# Reading Predicted Changes at an Antibody Interface with a Halobacterial Site-Specific Integrase

The target is a site-specific integrase from Halobacteria, and the binder is an antibody Fv made of VH and VL, each chain numbered sequentially.

Target sequence: MPRADVDVPDRPDDAPGVRDVEYWLGVYKTVDDVPDRYRLESFEARFRDEDTWGEYLATRDDLAESTKKNSWYPCGDRFKKYMREEVGRHHALPHPEDVEAYLAHIRDGGYSIKVTERSDNTVYYQHLSPLKTFFNWLVHHVDYPHVYNPILLAGHAGGVTREVWYWQTDYKPDYGDRNDE

Starting design: VH: QVQLVQSGAEVKKPGSSVKVSCKASGGLFRDMFISWVRQAPGQGLEWMGWIPVEEDTPNYAQKFQGRVIITADESSNTAYMELNSLKSEDTAVYYCAKGIEFEYGGKTHVNPFAFDIWGQGTMVTVSS VL: DIVLTQTPLSLPVSLGDQASISCRSSQSYVEYDDDTQFHWYLQKPGQSPKLLIYKVSNRASGVPDRFSGSGSGTDFTLKISRVEAEDLGVYFCSQLFQFPPLTFGAGTKLELK

Predicted complex (target, then binder):
């Protein structure tokens, strides 16, 4: 059975709220708006043989070692495998479409021997959010060429990434009817 | 209605281990994120770790790394917290708690960090 | 780790008073977090904590409308418009930044004068 439709809000025209993915976008809303020389695929030589995910995790002294071992290293390893084997690019250099395809695969139970699908809550908290923070780190780091976060562009474009984003943000303010009674 | 029911109070000697159980009912256990929080007598709340049951990927606060093991058993709808190498300062009430759930669009949403349902607490006393 | 500083640590009141409890976070959500995980709990003597407010301002089910939460950035406030006897106890704020660990404030004891 296909998944039930998720009620995702229309893209805001002017002033996105903090719960909208558009609030967190930079100047580029789509990859087509990005000059060719700044598109992430232009930087493959810069990242050859670099464990960029590992460099990021080394900065996260706030994460316990069990958190890194059980959640964040596996998250990176899955994404590295996907980028290497299905896309043919370094894990720091996805297109937004690569992100969308990856997260759709994750939601369908990819890289698991235990489940045949994942809830949107799990996809957000265990898969999307760690990758989002990685690319946010790259965008704000003086030594990296990133001028956009491909996770955010994927969420703006739609699909599973957008569904998962709005699922976790409590988009409907009257949440809490059901299990609190 | 979701309920979390914990195992009974325990008295332990320093250097031993304790394993507290937390049985869930009235909800879908697989969708739960179960946290463990402790409270020493007269003290505040201290988060120890959690387990997203679906992913089965426990995470621990750094303070407890190497001493705590959090697991979940879907066949019995029970989460467990084991604390090893007990010291007198581990004397506390240990709570399990789950994130708030709500339904929207025919699906269950979870905020795993807002704990709406707590177990009754398990007193663990560590004394010689 | 995020440090949460609650003030006051003790708040003596008379029944019917307005009460206000503050919690200041050592980190701001404004630039780096799409999801403000800031919550308030009440713990009555001998009981488990009870969720009052989640994500800054949302009342949990069954929580009376005399409770309200507000704040942004580093400064968060819980207000009780008219204190009742059942409101006495210790109030805790909690927060995380992006991913665990989750931290709690030290608590504010609401007690009768």
């Amino acid at each position: 059975m296909p998944r039930a439709d998720v009620d995702v809000p229309d893209r805001p025209d002017d002033a996105p709220g903090v719960r909208d993915v558009e609030y967190w976008l930079g100047v580029y809303k789509t990859v087509d708006d990005v000059p060719d020389r700044y598109r992430l695929e232009s930087f493959e030589a810069r990242f050859r043989d670099e464990d960029t995910w590992g460099e990021y995790l080394a900065t996260r002294d706030d994460l316990a070692e069990s958190t890194k071992k059980n959640s964040w290293y596996p998250c990176g390893d899955r994404f590295k495998k996907y980028m290497r084997e299905e896309v043919g690019r370094h894990h720091a250099l996805p297109h937004p479409e690569d992100v969308e395809a990856y997260l759709a695969h994750i939601r369908d139970g990819g890289y698991s021997i235990k489940v045949t699908e994942r809830s949107d809550n799990t996809v957000y908290y265990q898969h999307l959010s760690p990758l989002k923070t990685f690319f946010n780190w790259l965008v704000h780091h003086v030594d990296y060429p990133h001028v956009y976060n491909p996770i955010l562009l994927a969420g703006h474009a739609g699909g599973v990434t957008r569904e998962v984003w709005y699922w976790q943000t409590d988009y409907k303010p009257d949440y809490g009817d059901r299990n609190d009674e | 209605q979701v309920q979390l029911v914990q195992s009974g109070a325990e008295v332990k000697k320093p250097g031993s281990s304790v394993k507290v159980s937390c049985k869930a009912s009235g909800g879908l256990f697989r969708d739960m994120f179960i946290s463990w929080v402790r409270q020493a007598p007269g003290q505040g709340l201290e988060w120890m770790g959690w387990i997203p049951v679906e992913e089965d990927t426990p995470n621990y606060a750094q303070k407890f790394q190497g001493r705590v093991i959090i697991t979940a058993d879907e066949s019995s709808n029970t989460a467990y917290m084991e604390l090893n190498s007990l010291k007198s300062e581990d004397t506390a009430v240990y709570y399990c708690a789950k994130g708030i759930e709500f339904e929207y669009g025919g699906k269950t949403h979870v905020n795993p960090f807002a704990f709406d349902i707590w177990g009754q607490g398990t007193m663990v006393t560590v004394s010689s | 780790d995020i440090v949460l500083t609650q003030t006051p640590l003790s708040l003596p009141v008379s029944l019917g008073d307005q009460a206000s409890i503050s919690c200041r976070s050592s980190q701001s959500y404004v630039e780096y977090d799409d999801d403000t995980q800031f919550h308030w709990y009440l713990q009555k003597p001998g009981q488990s904590p009870k969720l009052l407010i989640y994500k800054v301002s949302n009342r949990a089910s069954g929580v009376p409308d005399r409770f309200s939460g507000s704040g942004s950035g580093t400064d968060f406030t819980l207000k009780i418009s008219r204190v009742e006897a059942e409101d006495l106890g210790v109030y805790f704020c909690s927060q995380l930044f992006q991913f665990p660990p989750l931290t709690f404030g030290a608590g504010t004891k609401l007690e009768l004068k």

All structures and all shifts in binding described here were computed with a predictive model, and none was tested at the bench.

## 1. VH F33L/V110P with VL Y29R/Y54L

This variant replaced VH F33 in CDR-H1, VH V110 in CDR-H3, VL Y29 in CDR-L1 and VL Y54 in the framework. It is expected to reduce affinity greatly, so the starting design remained the running best. V110 had packed against target N121, while F33 and Y54 made only marginal contacts and Y29 none that held. The model could not place the variant reliably, so its new contacts are unreadable. Proline's rigidity may have disturbed CDR-H3, but the four replacements were never separated.

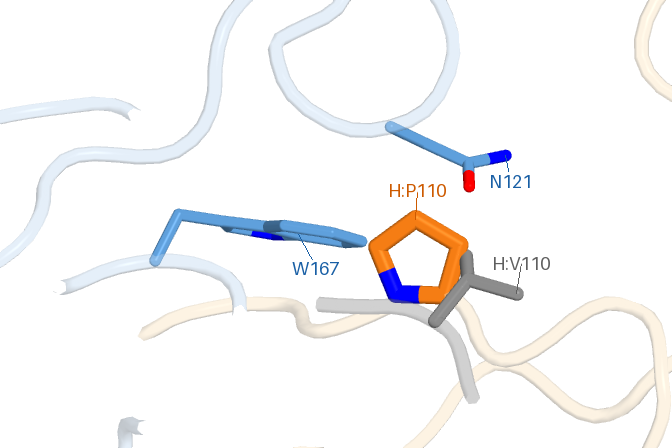
VH V110P, with the old side chain in gray, the new one in orange and target residues N121 and W167 in blue. Each close-up shows one of several predicted models, with close polar atoms joined by dashes; a bond that most other predictions lack is treated as absent in the text.

## 2. VH E55D/V110F

Here VH E55 in CDR-H2 became aspartate and VH V110 became phenylalanine. The variant underperforms the running best in silico by a wide margin and was not carried forward. E55 had formed a salt bridge with target R118, packed on T122 and Q126, and hydrogen bonded to H127. Aspartate keeps the negative charge but is shorter, so it may not have reached as well. The larger phenylalanine at 110 could equally be at fault, and no trustworthy pose was available to decide.

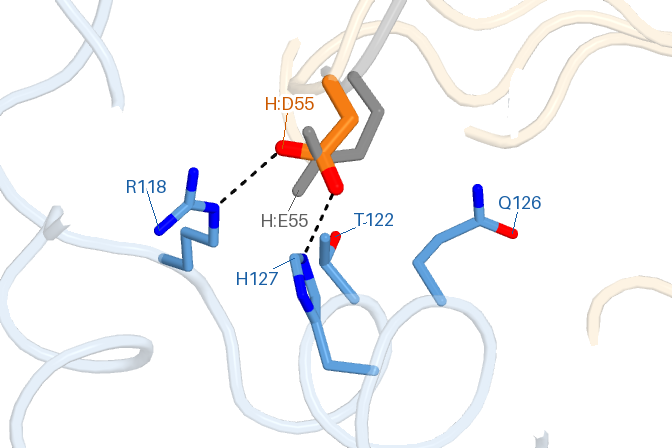
VH E55D in close-up, with target residues R118, T122, Q126 and H127.

## 3. VH D56S/E101R

VH D56S fell in CDR-H2 and VH E101R in CDR-H3. Together they are expected to reduce affinity strongly, and the running best stood. D56 had made a salt bridge with target K114, whereas E101 had no lasting contact with the target. Serine is neutral and cannot supply that charge pairing, which plausibly contributed. The charge reversal at 101 came along with it, however, and the uncertain model does not show which mattered more.

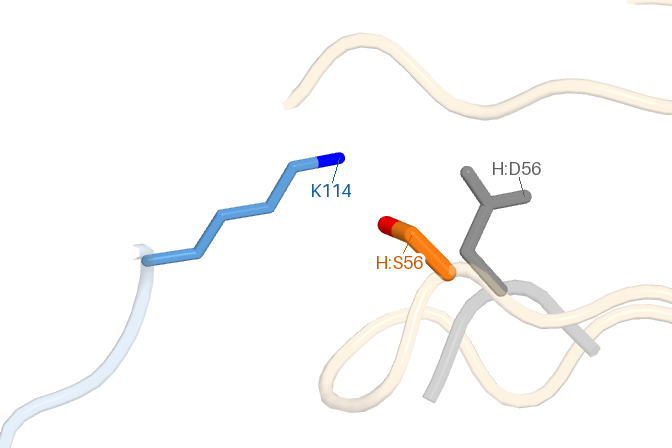
VH D56S in close-up, with target residue K114.

## 4. VH E54L with VL F99L

This variant placed leucine at VH E54 in CDR-H2 and at VL F99 in CDR-L3. It underperforms in silico by a large margin, leaving the running best unchanged. E54 had packed on target R118 and hydrogen bonded to S119 and T122, and F99 had packed on T67 and W72. Leucine's side chain cannot form hydrogen bonds, a likely cost at position 54. How much the loss of the aromatic ring at 99 added cannot be told.

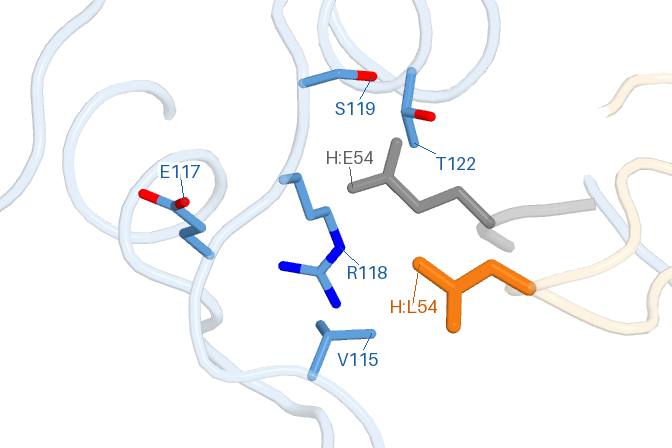
VH E54L in close-up, with target residues V115, E117, R118, S119 and T122.

## 5. VH F102Y/H109Y

Both replacements put tyrosine into CDR-H3. The variant is predicted to bind about as well as the running best, which was retained. Y102 kept the packing on target D170 and added a hydrogen bond to it. Y109 still packed on W167 but lost H109's hydrogen bond to that residue's backbone, and VH K107 also stopped packing on W167. A polar contact gained at one position and lost at another may roughly cancel, which would fit the level result.

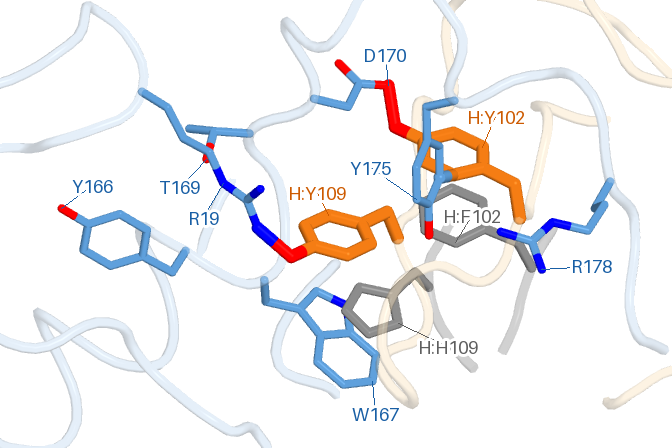
VH H109Y and F102Y in close-up, with target residues including W167, D170 and Y175.

## 6. VH E55N/F102W/V110Y with VL A60N

Three VH replacements, one in CDR-H2 and two in CDR-H3, were joined by VL A60N in CDR-L2. The variant is expected to reduce affinity, and the running best was kept. Before the change, E55 paired with target R118, F102 packed on D170 and V110 packed on N121, while A60 had no stable contact. Asparagine is neutral, so it cannot maintain the salt bridge to R118. That is a reasonable suspect, though the new pose was too uncertain to test it against the other three changes.

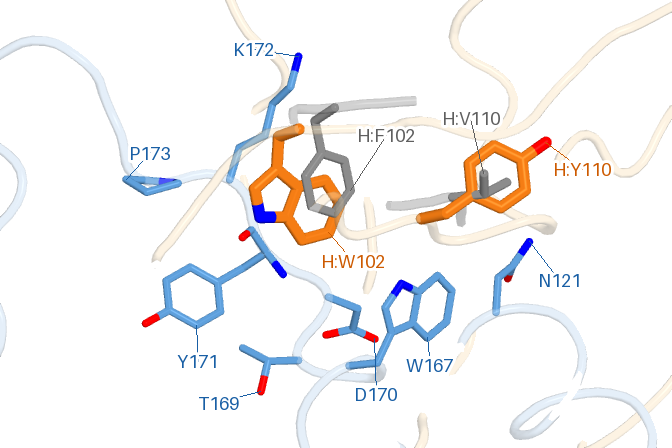
VH F102W and V110Y in close-up, with target residues including N121, W167 and D170.

## 7. VH N59F/F102R/V110I with VL Y54H

This variant changed VH N59 in CDR-H2, VH F102 and V110 in CDR-H3, and VL Y54 in the framework. It underperforms the running best in silico by a wide margin and was set aside. N59 had packed on target T67 and hydrogen bonded to S71, a bond that phenylalanine's nonpolar side chain cannot make. That loss may have hurt. Still, arginine at 102 and the modest enlargement at 110 arrived in the same variant, and its modelled placement was not dependable.

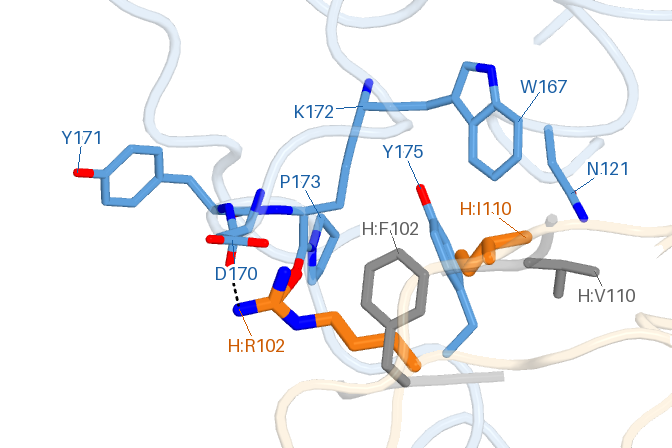
VH F102R and V110I in close-up, with target residues including N121, D170 and Y175.

## 8. VH V110W/N111T

Two neighbors in CDR-H3 were replaced, V110 by tryptophan and N111 by threonine. The pair is expected to reduce affinity greatly, so the running best held. V110 had packed on target N121, and N111 had touched D170 only lightly. Tryptophan is far bulkier than valine and may not fit the same space. The model offered no secure pose to confirm a clash, and N111T was not tried alone.

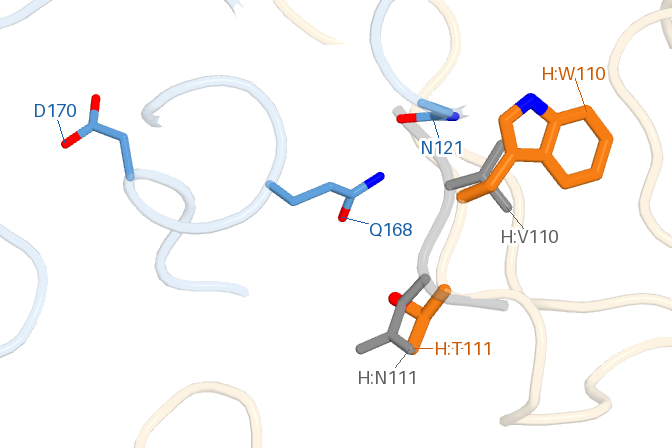
VH V110W and N111T in close-up, with target residues N121, Q168 and D170.

## 9. VH E54G/P58I/Y104T with VL Y32F

The changes spanned CDR-H2 (E54G and P58I), CDR-H3 (Y104T) and CDR-L1 (VL Y32F). The variant underperforms in silico, and the running best did not change. E54 had contacted target R118, S119 and T122, the P58 backbone had hydrogen bonded to N70, and Y104 had packed on Y175. VL Y32 had only grazed W24 and N136. Glycine has no side chain with which to replace E54's contacts, a probable contributor, although the unsettled pose leaves the shares of all four changes open.

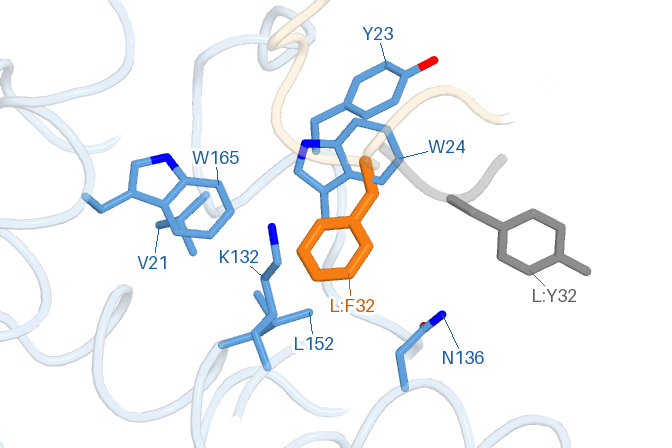
VL Y32F laid onto the earlier design's pose, with target residues including W24, K132, N136 and W165.

## 10. VH P52Y/T57S/E103S/T108V

Two replacements lay in CDR-H2 and two in CDR-H3. Together they are expected to reduce affinity greatly, and the running best was again retained. T57 had hydrogen bonded to target Q126, but P52, E103 and T108 had made only slight contacts. Serine preserves threonine's hydroxyl, so T57S is not an obvious culprit. Tyrosine's bulk at position 52 is a more natural suspicion, but the model gave no firm new arrangement with which to check it.

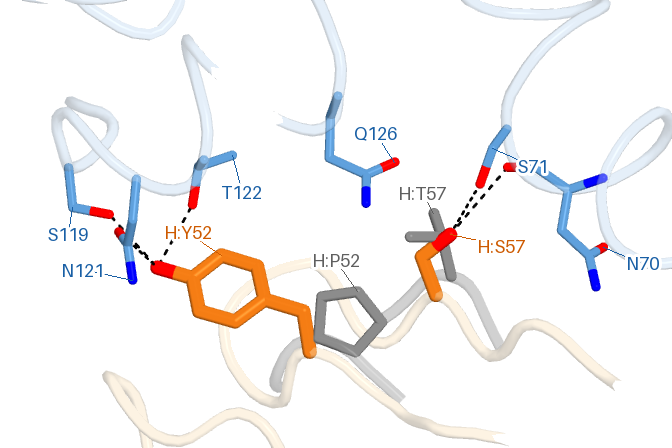
VH P52Y and T57S in close-up, with target residues including N70, T122 and Q126.

## 11. VH P52L with VL D33G/Y54P/F99H

This variant changed CDR-H2, CDR-L1, the VL framework and CDR-L3. It is expected to enhance affinity and became the running best, with all four replacements carried forward. L52 packed on target T122 and Q126, the G33 backbone hydrogen bonded to Q168, P54 packed on Y175, and H99 packed on L63 instead of T67 and W72. The binder also shifted: the VH V53 backbone gained a hydrogen bond to K114, while VH E55 lost its bond to H127 and VH D56 its salt bridge with K114. Leucine's flexible nonpolar chain may help at position 52, but credit cannot be divided among the four.

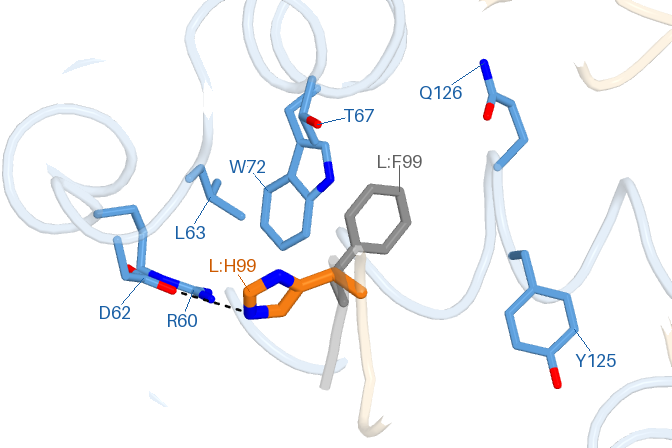
VL F99H in close-up, with target residues including L63, T67 and W72.

## 12. VL N58H/H99F

VL N58 in CDR-L2 became histidine, and VL H99 returned to phenylalanine. The variant underperforms the new running best in silico by a large margin, so N58 and H99 were kept. F99 regained packing on target T67 and W72 and added S71, whereas H58 lost N58's packing on Y175 and merely brushed R19. The recovered aromatic contacts did not rescue the prediction. The contacts alone do not explain so large a drop, nor do they assign it to either replacement.

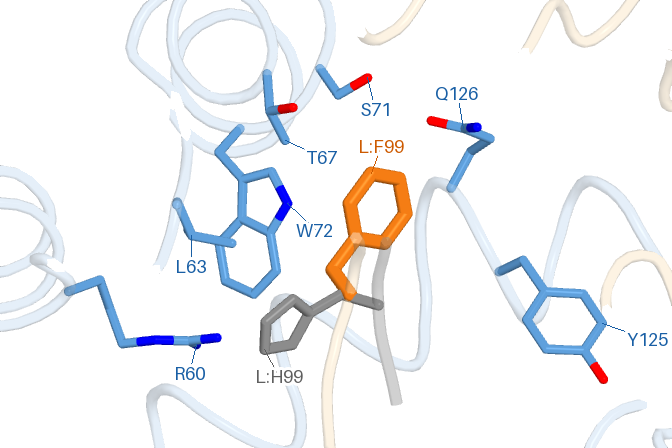
VL H99F in close-up, with target residues including L63, T67, S71 and W72.

## 13. VH L52V with VL P54Y

VH L52 in CDR-H2 became valine, and VL P54 returned to the original tyrosine. The variant outperforms the running best in silico and replaced it. V52 still packed on target Q126 but no longer on T122, and Y54 exchanged packing on Y175 for a faint contact with K172. The pose shifted again, bringing VH Y104 against K172 and P173 while VH I100, F102 and E103 each lost a contact. Neither replacement gained much directly, so the reason for the improvement remains unclear.

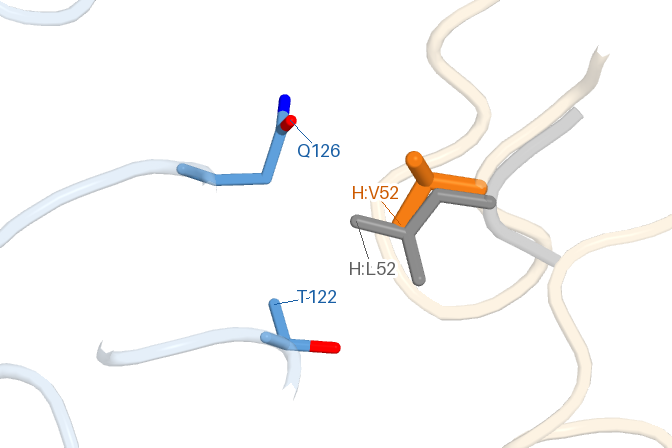
VH L52V in close-up, with target residues T122 and Q126.

## 14. VH D31S/M32D/E103K with VL K55R

This variant changed two neighbors in CDR-H1, one residue in CDR-H3 and one in CDR-L2. It is expected to enhance affinity greatly, and all four replacements entered the running best. The S31 backbone hydrogen bonded to target N121, and R55 packed on D170 and formed a salt bridge with it, despite lying near the similarly charged R19. Neither D32 nor K103 made a lasting contact. Arginine's positive charge suits D170, but lysine had the same charge, so this explains only part of a large gain shared by four changes.

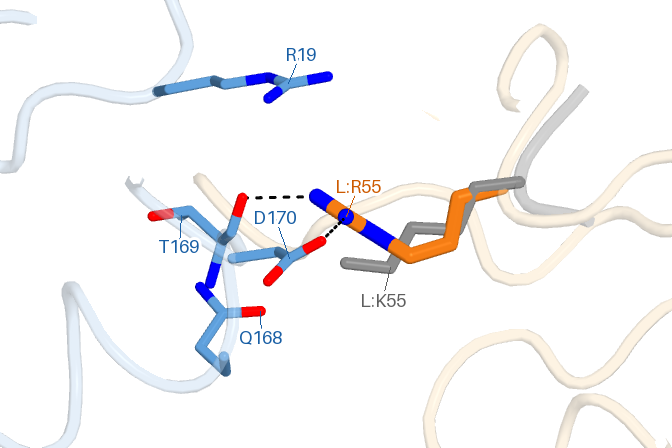
VL K55R in close-up, with target residues R19, Q168, T169 and D170.

## 15. VH Y104T/G105K with VL Y32K/G33R

Two CDR-H3 replacements were combined with two in CDR-L1. The variant is predicted to be level with the running best, which stayed in place. T104 gave up contacts with target Y171 and K172 for packing on D7, and K105 packed on D5 and D7. K32 lost Y32's backbone hydrogen bond to K132, while R33 packed on W24 and W165 and hydrogen bonded to Y124. Lysine's charge suits the acidic D5 and D7, but contacts lost elsewhere as the pose shifted may have offset such gains.

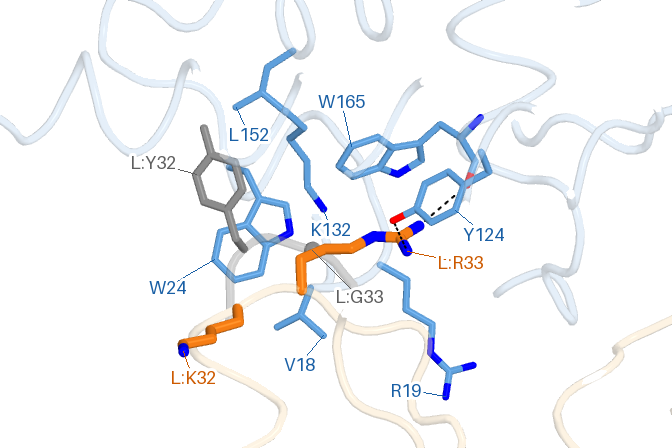
VL G33R and Y32K in close-up, with target residues including W24, Y124, K132 and W165.

## 16. VH E54H/N59P/F113L with VL P100L

This variant altered two CDR-H2 positions, one in CDR-H3 and one in CDR-L3. It is expected to reduce affinity greatly and was not carried forward. E54 had contacted target R118, S119 and T122, N59 had hydrogen bonded to S71, F113 had packed on Y125, and VL P100 had packed on T67. Histidine lacks glutamate's acidic group, a plausible handicap beside R118. Four simultaneous losses and an unreliable pose prevent a firmer assignment.

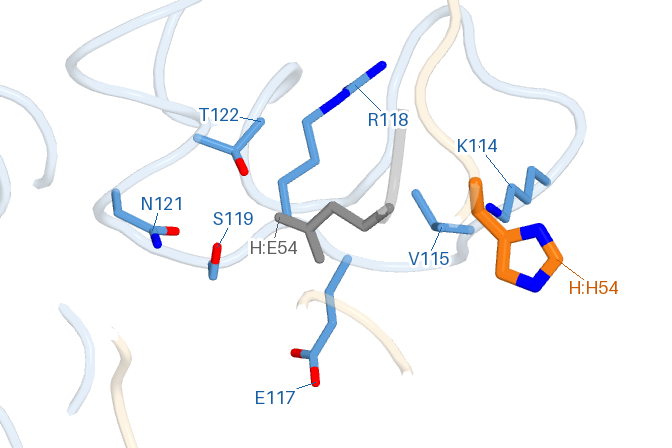
VH E54H laid onto the earlier design's pose, with target residues including R118, S119 and T122.

## The final design

The best design overall was the variant with VH D31S/M32D/E103K and VL K55R, built on the earlier gains. Relative to the start, it carries VH D31S/M32D/P52V/E103K and VL D33G/K55R/F99H, and it is expected to bind far more strongly.

Final design: VH: QVQLVQSGAEVKKPGSSVKVSCKASGGLFRSDFISWVRQAPGQGLEWMGWIVVEEDTPNYAQKFQGRVIITADESSNTAYMELNSLKSEDTAVYYCAKGIEFKYGGKTHVNPFAFDIWGQGTMVTVSS VL: DIVLTQTPLSLPVSLGDQASISCRSSQSYVEYGDDTQFHWYLQKPGQSPKLLIYRVSNRASGVPDRFSGSGSGTDFTLKISRVEAEDLGVYFCSQLFQHPPLTFGAGTKLELK

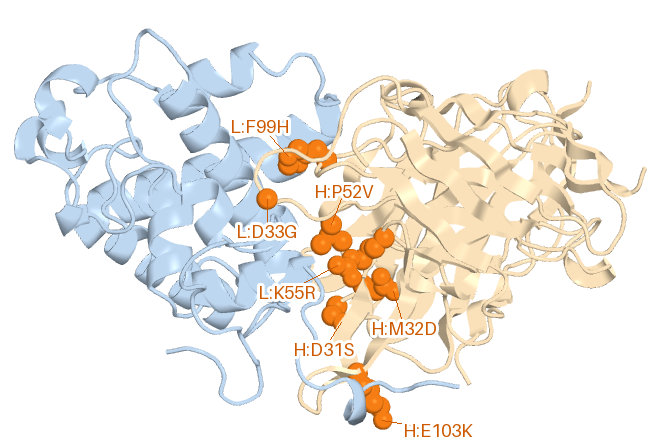
The whole final complex, with the target in pale blue, the binder in pale orange and the side chains that differ from the start as orange spheres.

## What this target wants from a binder

The predictions favor an acidic CDR-H2 facing the target's basic K114 and R118. VH E54 and E55 are best left as glutamate: leucine, glycine and histidine at 54, and aspartate and asparagine at 55, all appeared in losing variants. D56 also looks worth keeping opposite K114, with less certainty, because the first improvement came while that salt bridge was missing. N59, which can hydrogen bond to S71, should not be exchanged lightly for phenylalanine or proline.

At VH 52, a modest aliphatic side chain is favored over tyrosine. At VH 110, valine is the prudent choice, since proline, phenylalanine, tyrosine, isoleucine and tryptophan all accompanied losses. On the VL side, a positive charge at 55 suits target D170, and histidine at 99 looks preferable to phenylalanine or leucine. Glycine at VL 33 accompanied a gain, though arginine was tolerated in a level variant. VH 102 and 109 accepted tyrosine together without a predicted penalty.

Most of these lessons come from replacements made in groups, so they are cautious preferences and not proven rules. The largest predicted gain included two residues with no lasting target contact, a reminder that visible contacts do not tell the whole story.